Tuning a helical minibinder against a Microvirga DUF465 protein

The starting design was a 66-residue minibinder with two helices joined by a short loop, lying against a largely helical target, a DUF465 domain-containing protein from Microvirga. The structures and effects described here are a structural model's predictions, plausible but untested by experiment.

Target sequence: MAVHVKYPLGHRVPNADGFYSSDILPLLQNILAELADLDFAHEKNLNRIRQSAADDAEKSAMIVRLRRQHRDMREPFVHELTTLRERIDTIFR

Starting binder: MSESSSFEGLSSEEYKEKLKEQLEKQIEYLEKQLKENEGLSESVREAIKETIEELKEFLRKFFSSS

Computed backbone of the complex, before any changes:
Amino acid sequence: MAVHVKYPLGHRVPNADGFYSSDILPLLQNILAELADLDFAHEKNLNRIRQSAADDAEKSAMIVRLRRQHRDMREPFVHELTTLRERIDTIFR
Amino acid sequence: MSESSSFEGLSSEEYKEKLKEQLEKQIEYLEKQLKENEGLSESVREAIKETIEELKEFLRKFFSSS
């Protein structure tokens, strides 16, 4: 059993509300907060690896893996930004 | 106060202006992070730049001549 606290945002329940123009700012702010959390976590993980006693080859392998994981975890939120931009375009045409 | 929702009182133009201000504020914040945190790893710097570019795309698309 994995314990993930990745999505308990406290404010937003996915698909709970319909999409209205008044939802744009909270949704934008939430997406940016998630991206910021991922970026800070990645920097912390990189710093932990750099300061560890692992040898250079092991550190390099771990850094490559972390960079891929970080990019993969960001991808859906970057997509949400793009989707939000397209929805805004249709609302304000 | 009988008007409970603040965004129900916003015109389309007022909401548009608020959105612009928030996008600009977020971009400035992220650019400040890049500037003030010179020790950030390159992958984190690239990630922050990607977010900035997405937000600039919002501004370009939303405030291009219509």

The binder's Y15, L19, F58 and F62 covered a hydrophobic patch that included target I24, L25, L81, L84, I88 and F92. Its connecting loop met target E43, while its second helix formed salt bridges with target R74 and R85. Each mutant was built on, and compared with, the best design so far.

The first mutant combined S2L, F7Y, S12F and F58W, and was predicted to boost binding. Tryptophan kept the old phenylalanine's contacts with target L81, L84, R85 and I88 and also reached L28. The binder's F12 settled against target F92, which serine had only grazed. Y7 moved from target S22 to S21, and L2 made no lasting contact. Fuller coverage of the hydrophobic patch probably helped, though no substitution was tested alone. All four were kept.

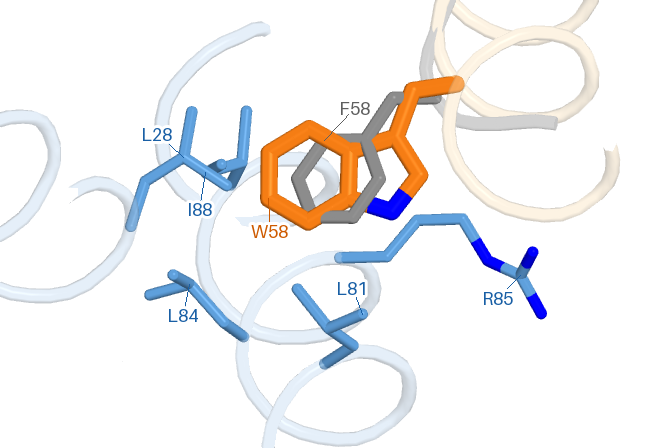
F58W beside target L28, L81, L84, R85 and I88, with the old side chain gray, the new one orange and target residues blue. Here and below, any dashes link polar atoms that lie close in one sampled model; a bond that most other predictions lack is treated as absent in the text.

With A47V, E54K, W58F and F63W, predicted affinity was far lower, and the model could not place the binder reliably. E54K turned the salt-bridge partner of target R85 into a like charge, a plausible cause. Phenylalanine at 58 had been workable in the starting design, so that reversion seems unlikely to explain the whole loss.

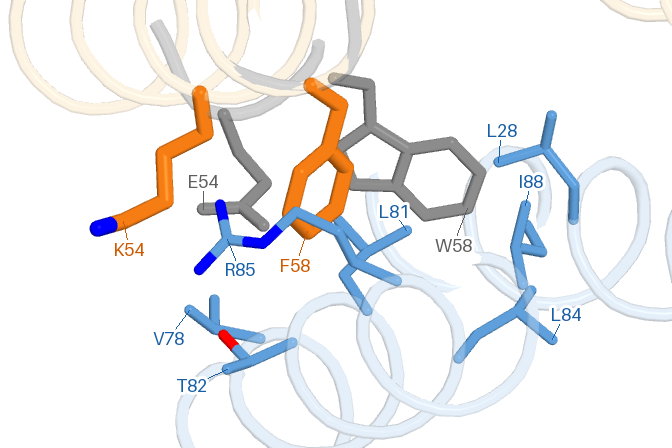
W58F and E54K, overlaid on the earlier design's pose, near target L28, L81, R85 and I88.

Pairing Y15F with Q22I raised computed binding. The binder's tyrosine had hydrogen-bonded to the backbone of target Y20. Phenylalanine gave up that bond, held on to target I24 and L25, and added I88 and F92 as the pose shifted. Isoleucine at 22 extended glutamine's contact with target L25 to L28 and Q29. Both substitutions removed polar groups beside a greasy surface, which may explain the gain despite a lost salt bridge between binder E50 and target R74. This became the best design so far.

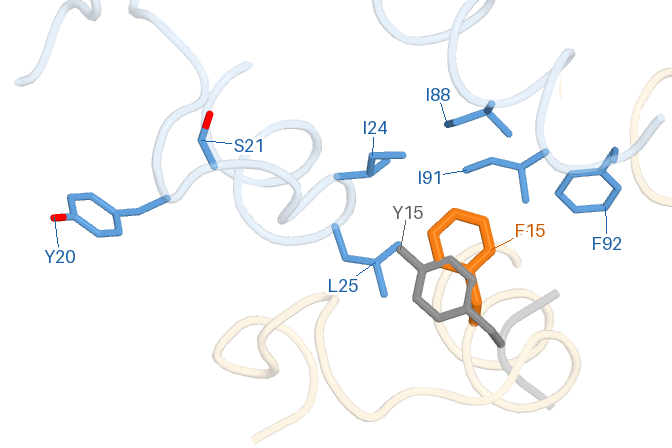
Y15F among target Y20, I24, L25, I88 and F92.

Y7K, E8R, F15R and I22V together were expected to hurt binding. Arginine at 15 left the hydrophobic patch and hydrogen-bonded to target S21, while the shorter valine lost target L28. Neither K7 nor R8 found a steady partner. The binder's E50 regained its salt bridge, but that apparently could not make up for the lost packing.

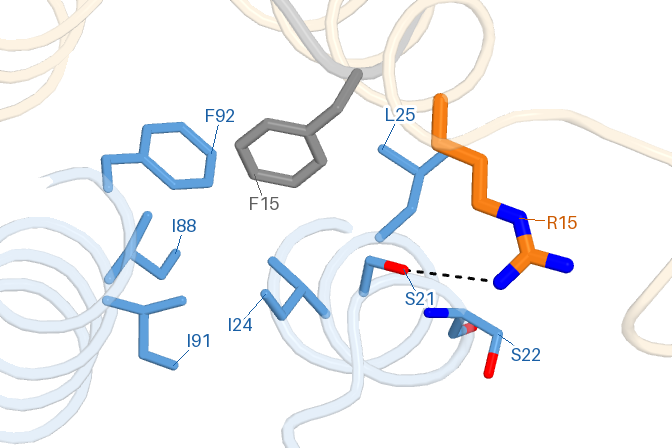
F15R near target S21, I24, L25, I88 and F92.

Computed binding also went down with S5V, Y7H, V44M and I48V. Methionine at 44 lacked valine's contact with target H42, V48 no longer reached target D39, and H7 let go of target S22. V5 stayed free. The pose shifted and binder F15 lost target I88, suggesting that the fit near the connecting loop may affect distant packing.

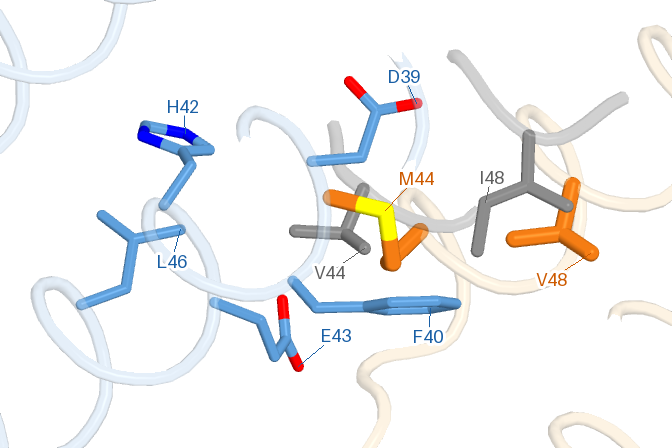
V44M and I48V beside target D39, F40, H42 and E43.

A mutant carrying F12R, L19H, Y29F and L30V was predicted to diminish binding sharply, leaving no trustworthy model of the complex. The binder's F12 had rested on target I91 and F92, and its L19 on target L25, I88 and F92. Putting charged or polar side chains against these nonpolar residues is the likeliest explanation.

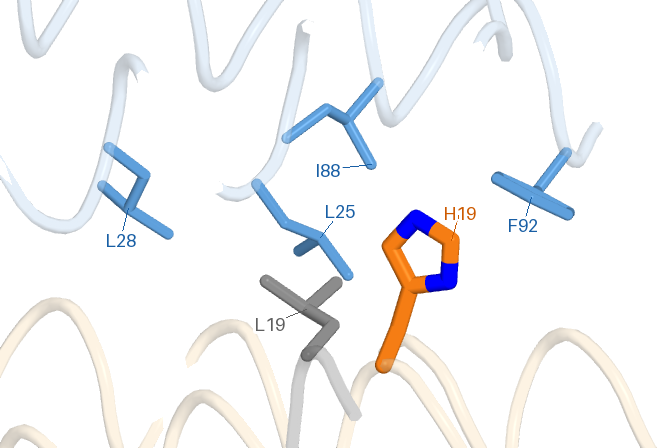
L19H facing target L25, L28, I88 and F92.

For V44N with E50Q, predicted affinity was lower. Asparagine hydrogen-bonded to target E43 and the backbone of D39, but lost valine's packing on H42. Glutamine bonded to target R74, which glutamate had only brushed. Meanwhile, binder S41 lost its bond to target R50, and binder I48 lost target D39. New hydrogen bonds need not pay off, since polar groups must shed water to form them.

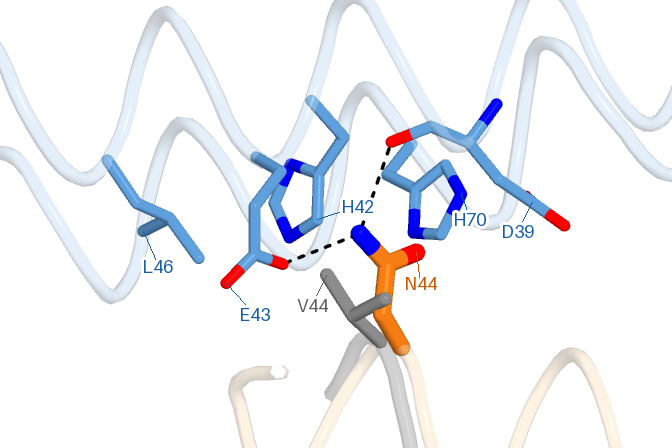
V44N next to target D39, H42 and E43.

S6K, Y29L, A47F and W58I sent computed binding far down, and the binder's placement became uncertain. Isoleucine could hardly span the surface that tryptophan had covered, from target L28 to I88. Phenylalanine may also have been too bulky where alanine had sat against target R74.

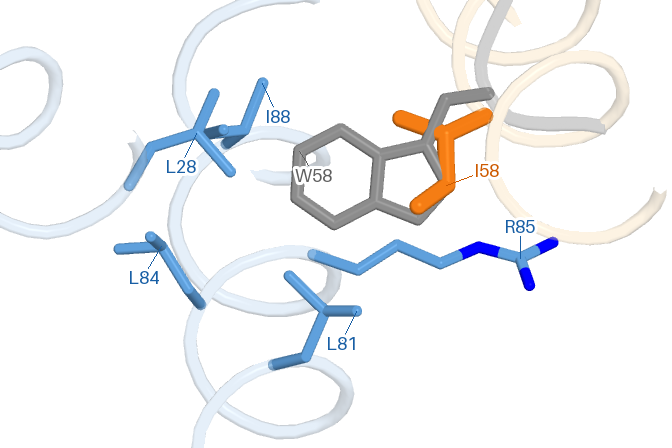
W58I, superimposed on the earlier design's pose, with target L28, L81, L84, R85 and I88.

The combination of Y29F, L40K, E46D and E50K was expected to weaken binding. F29 still met target F40, K40 still met target E43, and neither D46 nor K50 had a steady contact. The binder's I48 lost target F40. Lysine at 50 may be unwelcome near target R74, but the contacts offered no clear explanation.

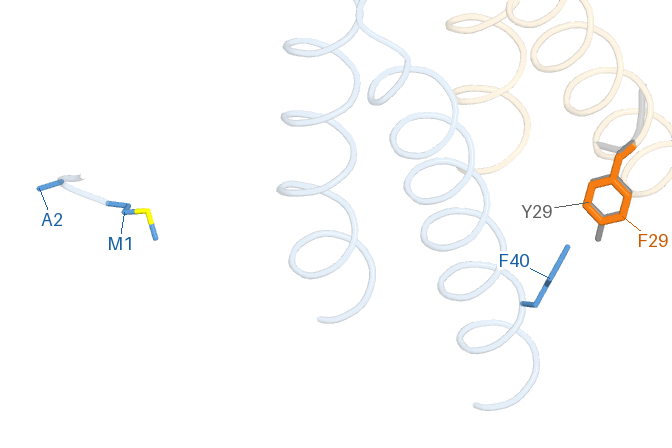
Y29F with target M1, A2 and F40.

Predicted affinity was much lower for E3M, F15V, Y29F and E57M, with no dependable binding arrangement. Neither glutamate had been steadily engaged, and Y29F removed only a hydroxyl. Suspicion therefore falls on F15V, as valine is probably too short to bridge target I24, L25, I88 and F92.

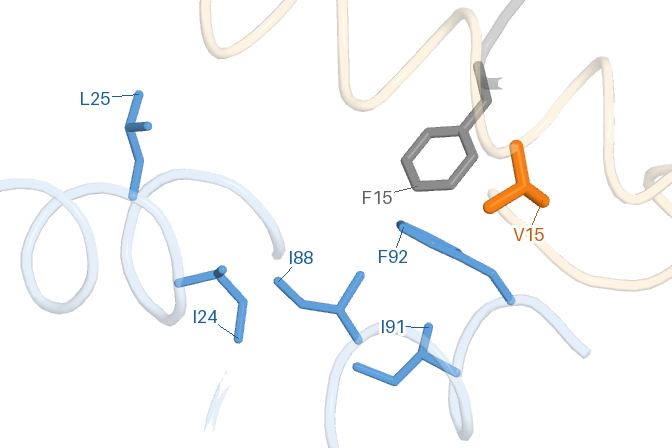
F15V amid target I24, L25, I88 and F92.

Q26H, Y29F, Q33I and K61E left computed binding about the same, and were not kept. H26 retained target L32, while F29 and I33 retained target F40. The binder's K61 had paired with target D89 while sitting near the like-charged R85. Glutamate reversed this, pairing with R85 and sitting near D89, so attraction and repulsion may simply have traded places.

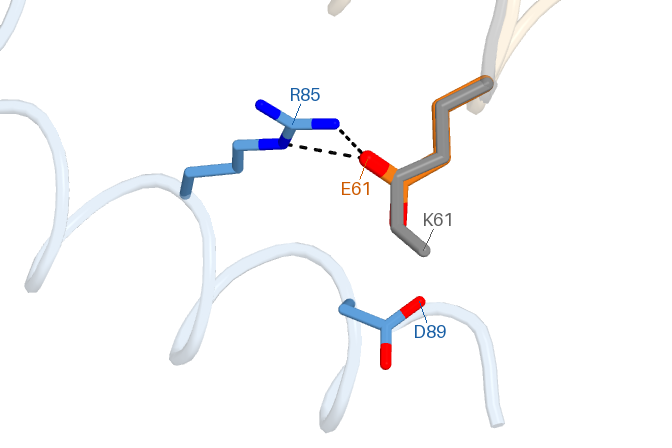
K61E alongside target R85 and D89.

S4M with F62Y made little difference to predicted affinity. M4, like serine, made no lasting contact. Tyrosine preserved the ring's packing on target I88 and F92 and added hydrogen bonds to D89 and the backbone of R85. The binder's K61 lost its packing on target D89, perhaps offsetting any benefit.

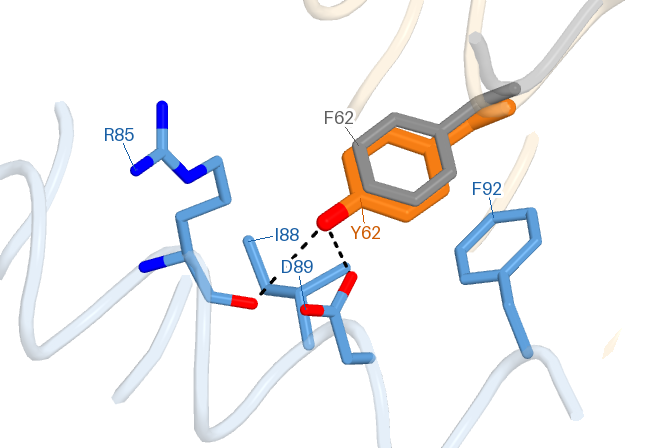
F62Y against target R85, I88, D89 and F92.

Together, S6K, Y7N, W58K and F62W were expected to hurt binding badly, and no convincing pose emerged. W58K replaced a broad ring with a charge among the target's leucines and beside its positive R85, which was probably costly. Whether tryptophan could fit at 62 remained unknown.

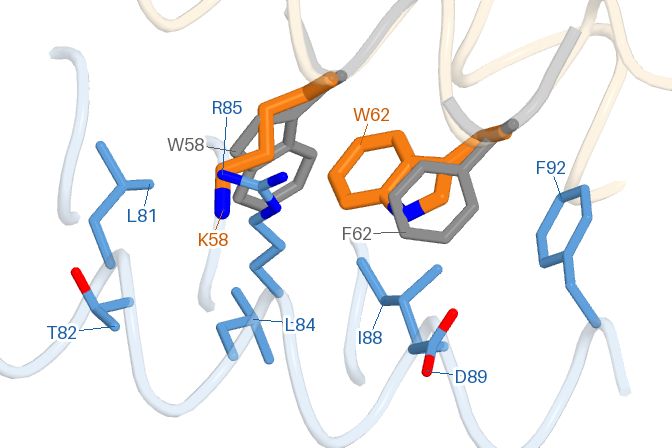
F62W and W58K, laid onto the earlier design's pose, near target L81, L84, R85, I88 and F92.

Computed binding was essentially unchanged by Y29W and F62Y. Tryptophan kept target F40 and added A36, and Y62 again hydrogen-bonded to target D89 and the R85 backbone. There appeared to be room for a larger ring at 29, but little reward.

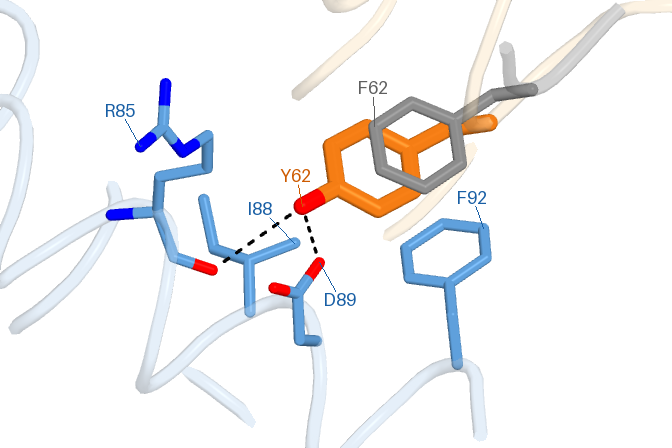
F62Y beside target R85, I88, D89 and F92.

S5A, Y29D, S43Y and F62M were predicted to diminish binding greatly. Aspartate at 29 lost target F40, and methionine at 62 held only target F92, giving up R85, I88 and D89. A5 stayed free. Y43 gained hydrogen bonds to target H70 and the R67 backbone in place of serine's bond to H42. The lost aromatic packing probably outweighed these additions.

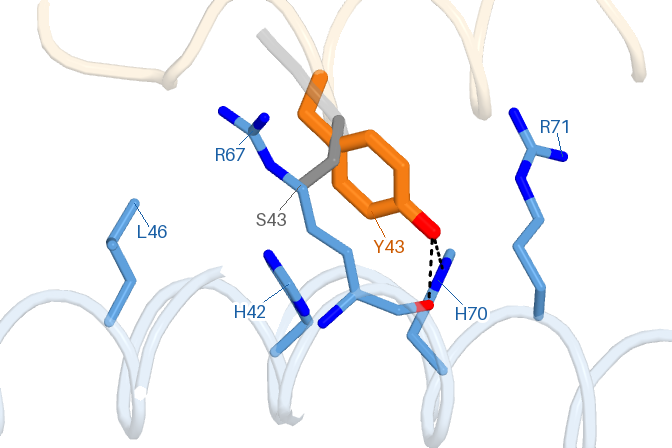
S43Y near target H42, R67 and H70.

With E3I, F15L, K16Q and V44D, predicted affinity fell steeply and the model was unsure where the binder belonged. Aspartate at 44 put a negative charge where valine had touched the acidic target residues D39 and E43. Leucine at 15 may also have filled the hydrophobic patch less well than a ring.

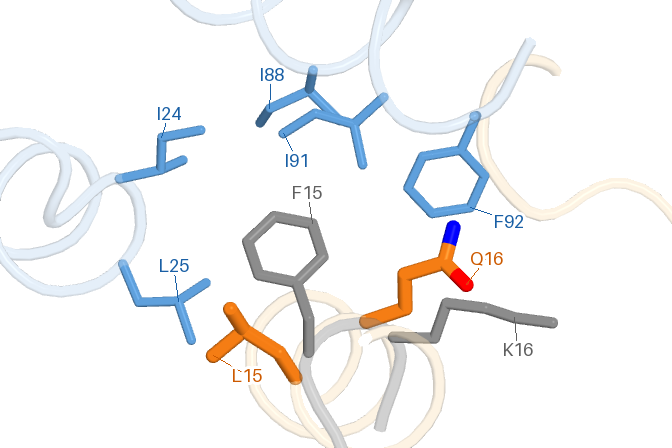
F15L and K16Q, overlaid on the earlier design's pose, with target I24, L25, I88 and F92.

I48H plus F62Y was predicted to be roughly neutral for binding. Histidine kept isoleucine's packing on target D39 and F40 and added a hydrogen bond to D39, while Y62 behaved as before. Position 48 thus seemed to accept a polar side chain that preserved the packing.

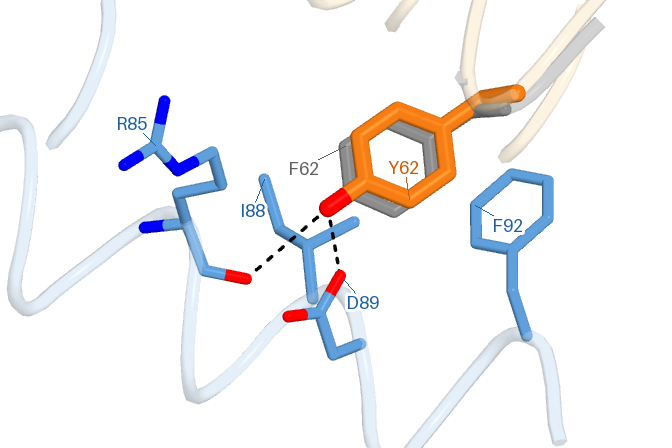
F62Y with target R85, I88, D89 and F92.

S5V and K61Q barely moved computed binding. V5 had no steady partner, and glutamine exchanged lysine's salt bridge for hydrogen bonds to target R85 and D89. Although binder F15 lost target F92, the result suggested that position 61 needed no charge.

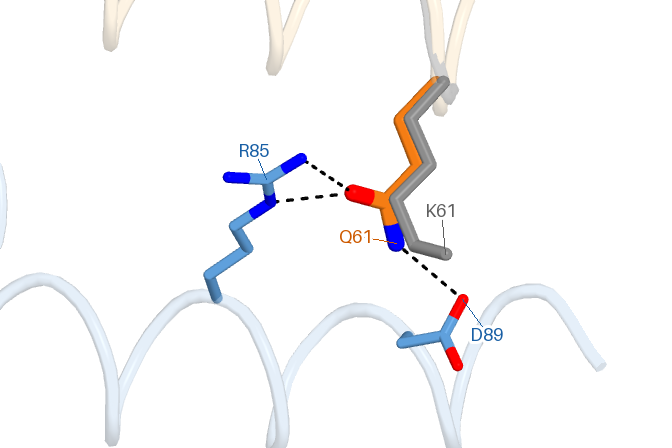
K61Q next to target R85 and D89.

The best design overall came from the third mutant and carried S2L, F7Y, S12F, Y15F, Q22I and F58W. Its predicted affinity was higher than the starting design's, and its interface was modelled with confidence.

Final binder: MLESSSYEGLSFEEFKEKLKEILEKQIEYLEKQLKENEGLSESVREAIKETIEELKEWLRKFFSSS

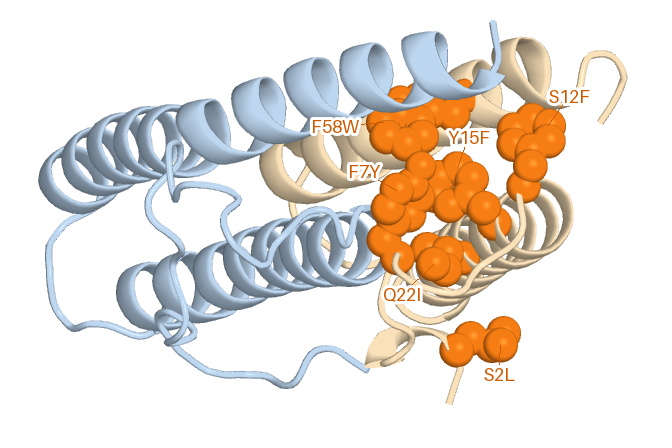
The whole final complex, with the target pale blue, the binder pale orange and side chains that differ from the start shown as orange spheres.

The predictions favor broad nonpolar coverage of the target patch formed by I24, L25, L28, L81, L84, I88, I91 and F92. On the binder, that means phenylalanine at 12 and 15, leucine at 19, isoleucine at 22, tryptophan at 58, and phenylalanine or tyrosine at 62. Further along, they favor a ring at 29 against target F40, valine at 44, a small residue at 47, and glutamate at 54 opposite target R85. Binder positions 26, 33 and 61 look more forgiving.

Because substitutions came in groups, these preferences are inferences. The predictions argue against shrinking the aromatic anchors, putting charges into the hydrophobic patch, facing target D39 and E43 with an acid, or trading close packing for extra hydrogen bonds.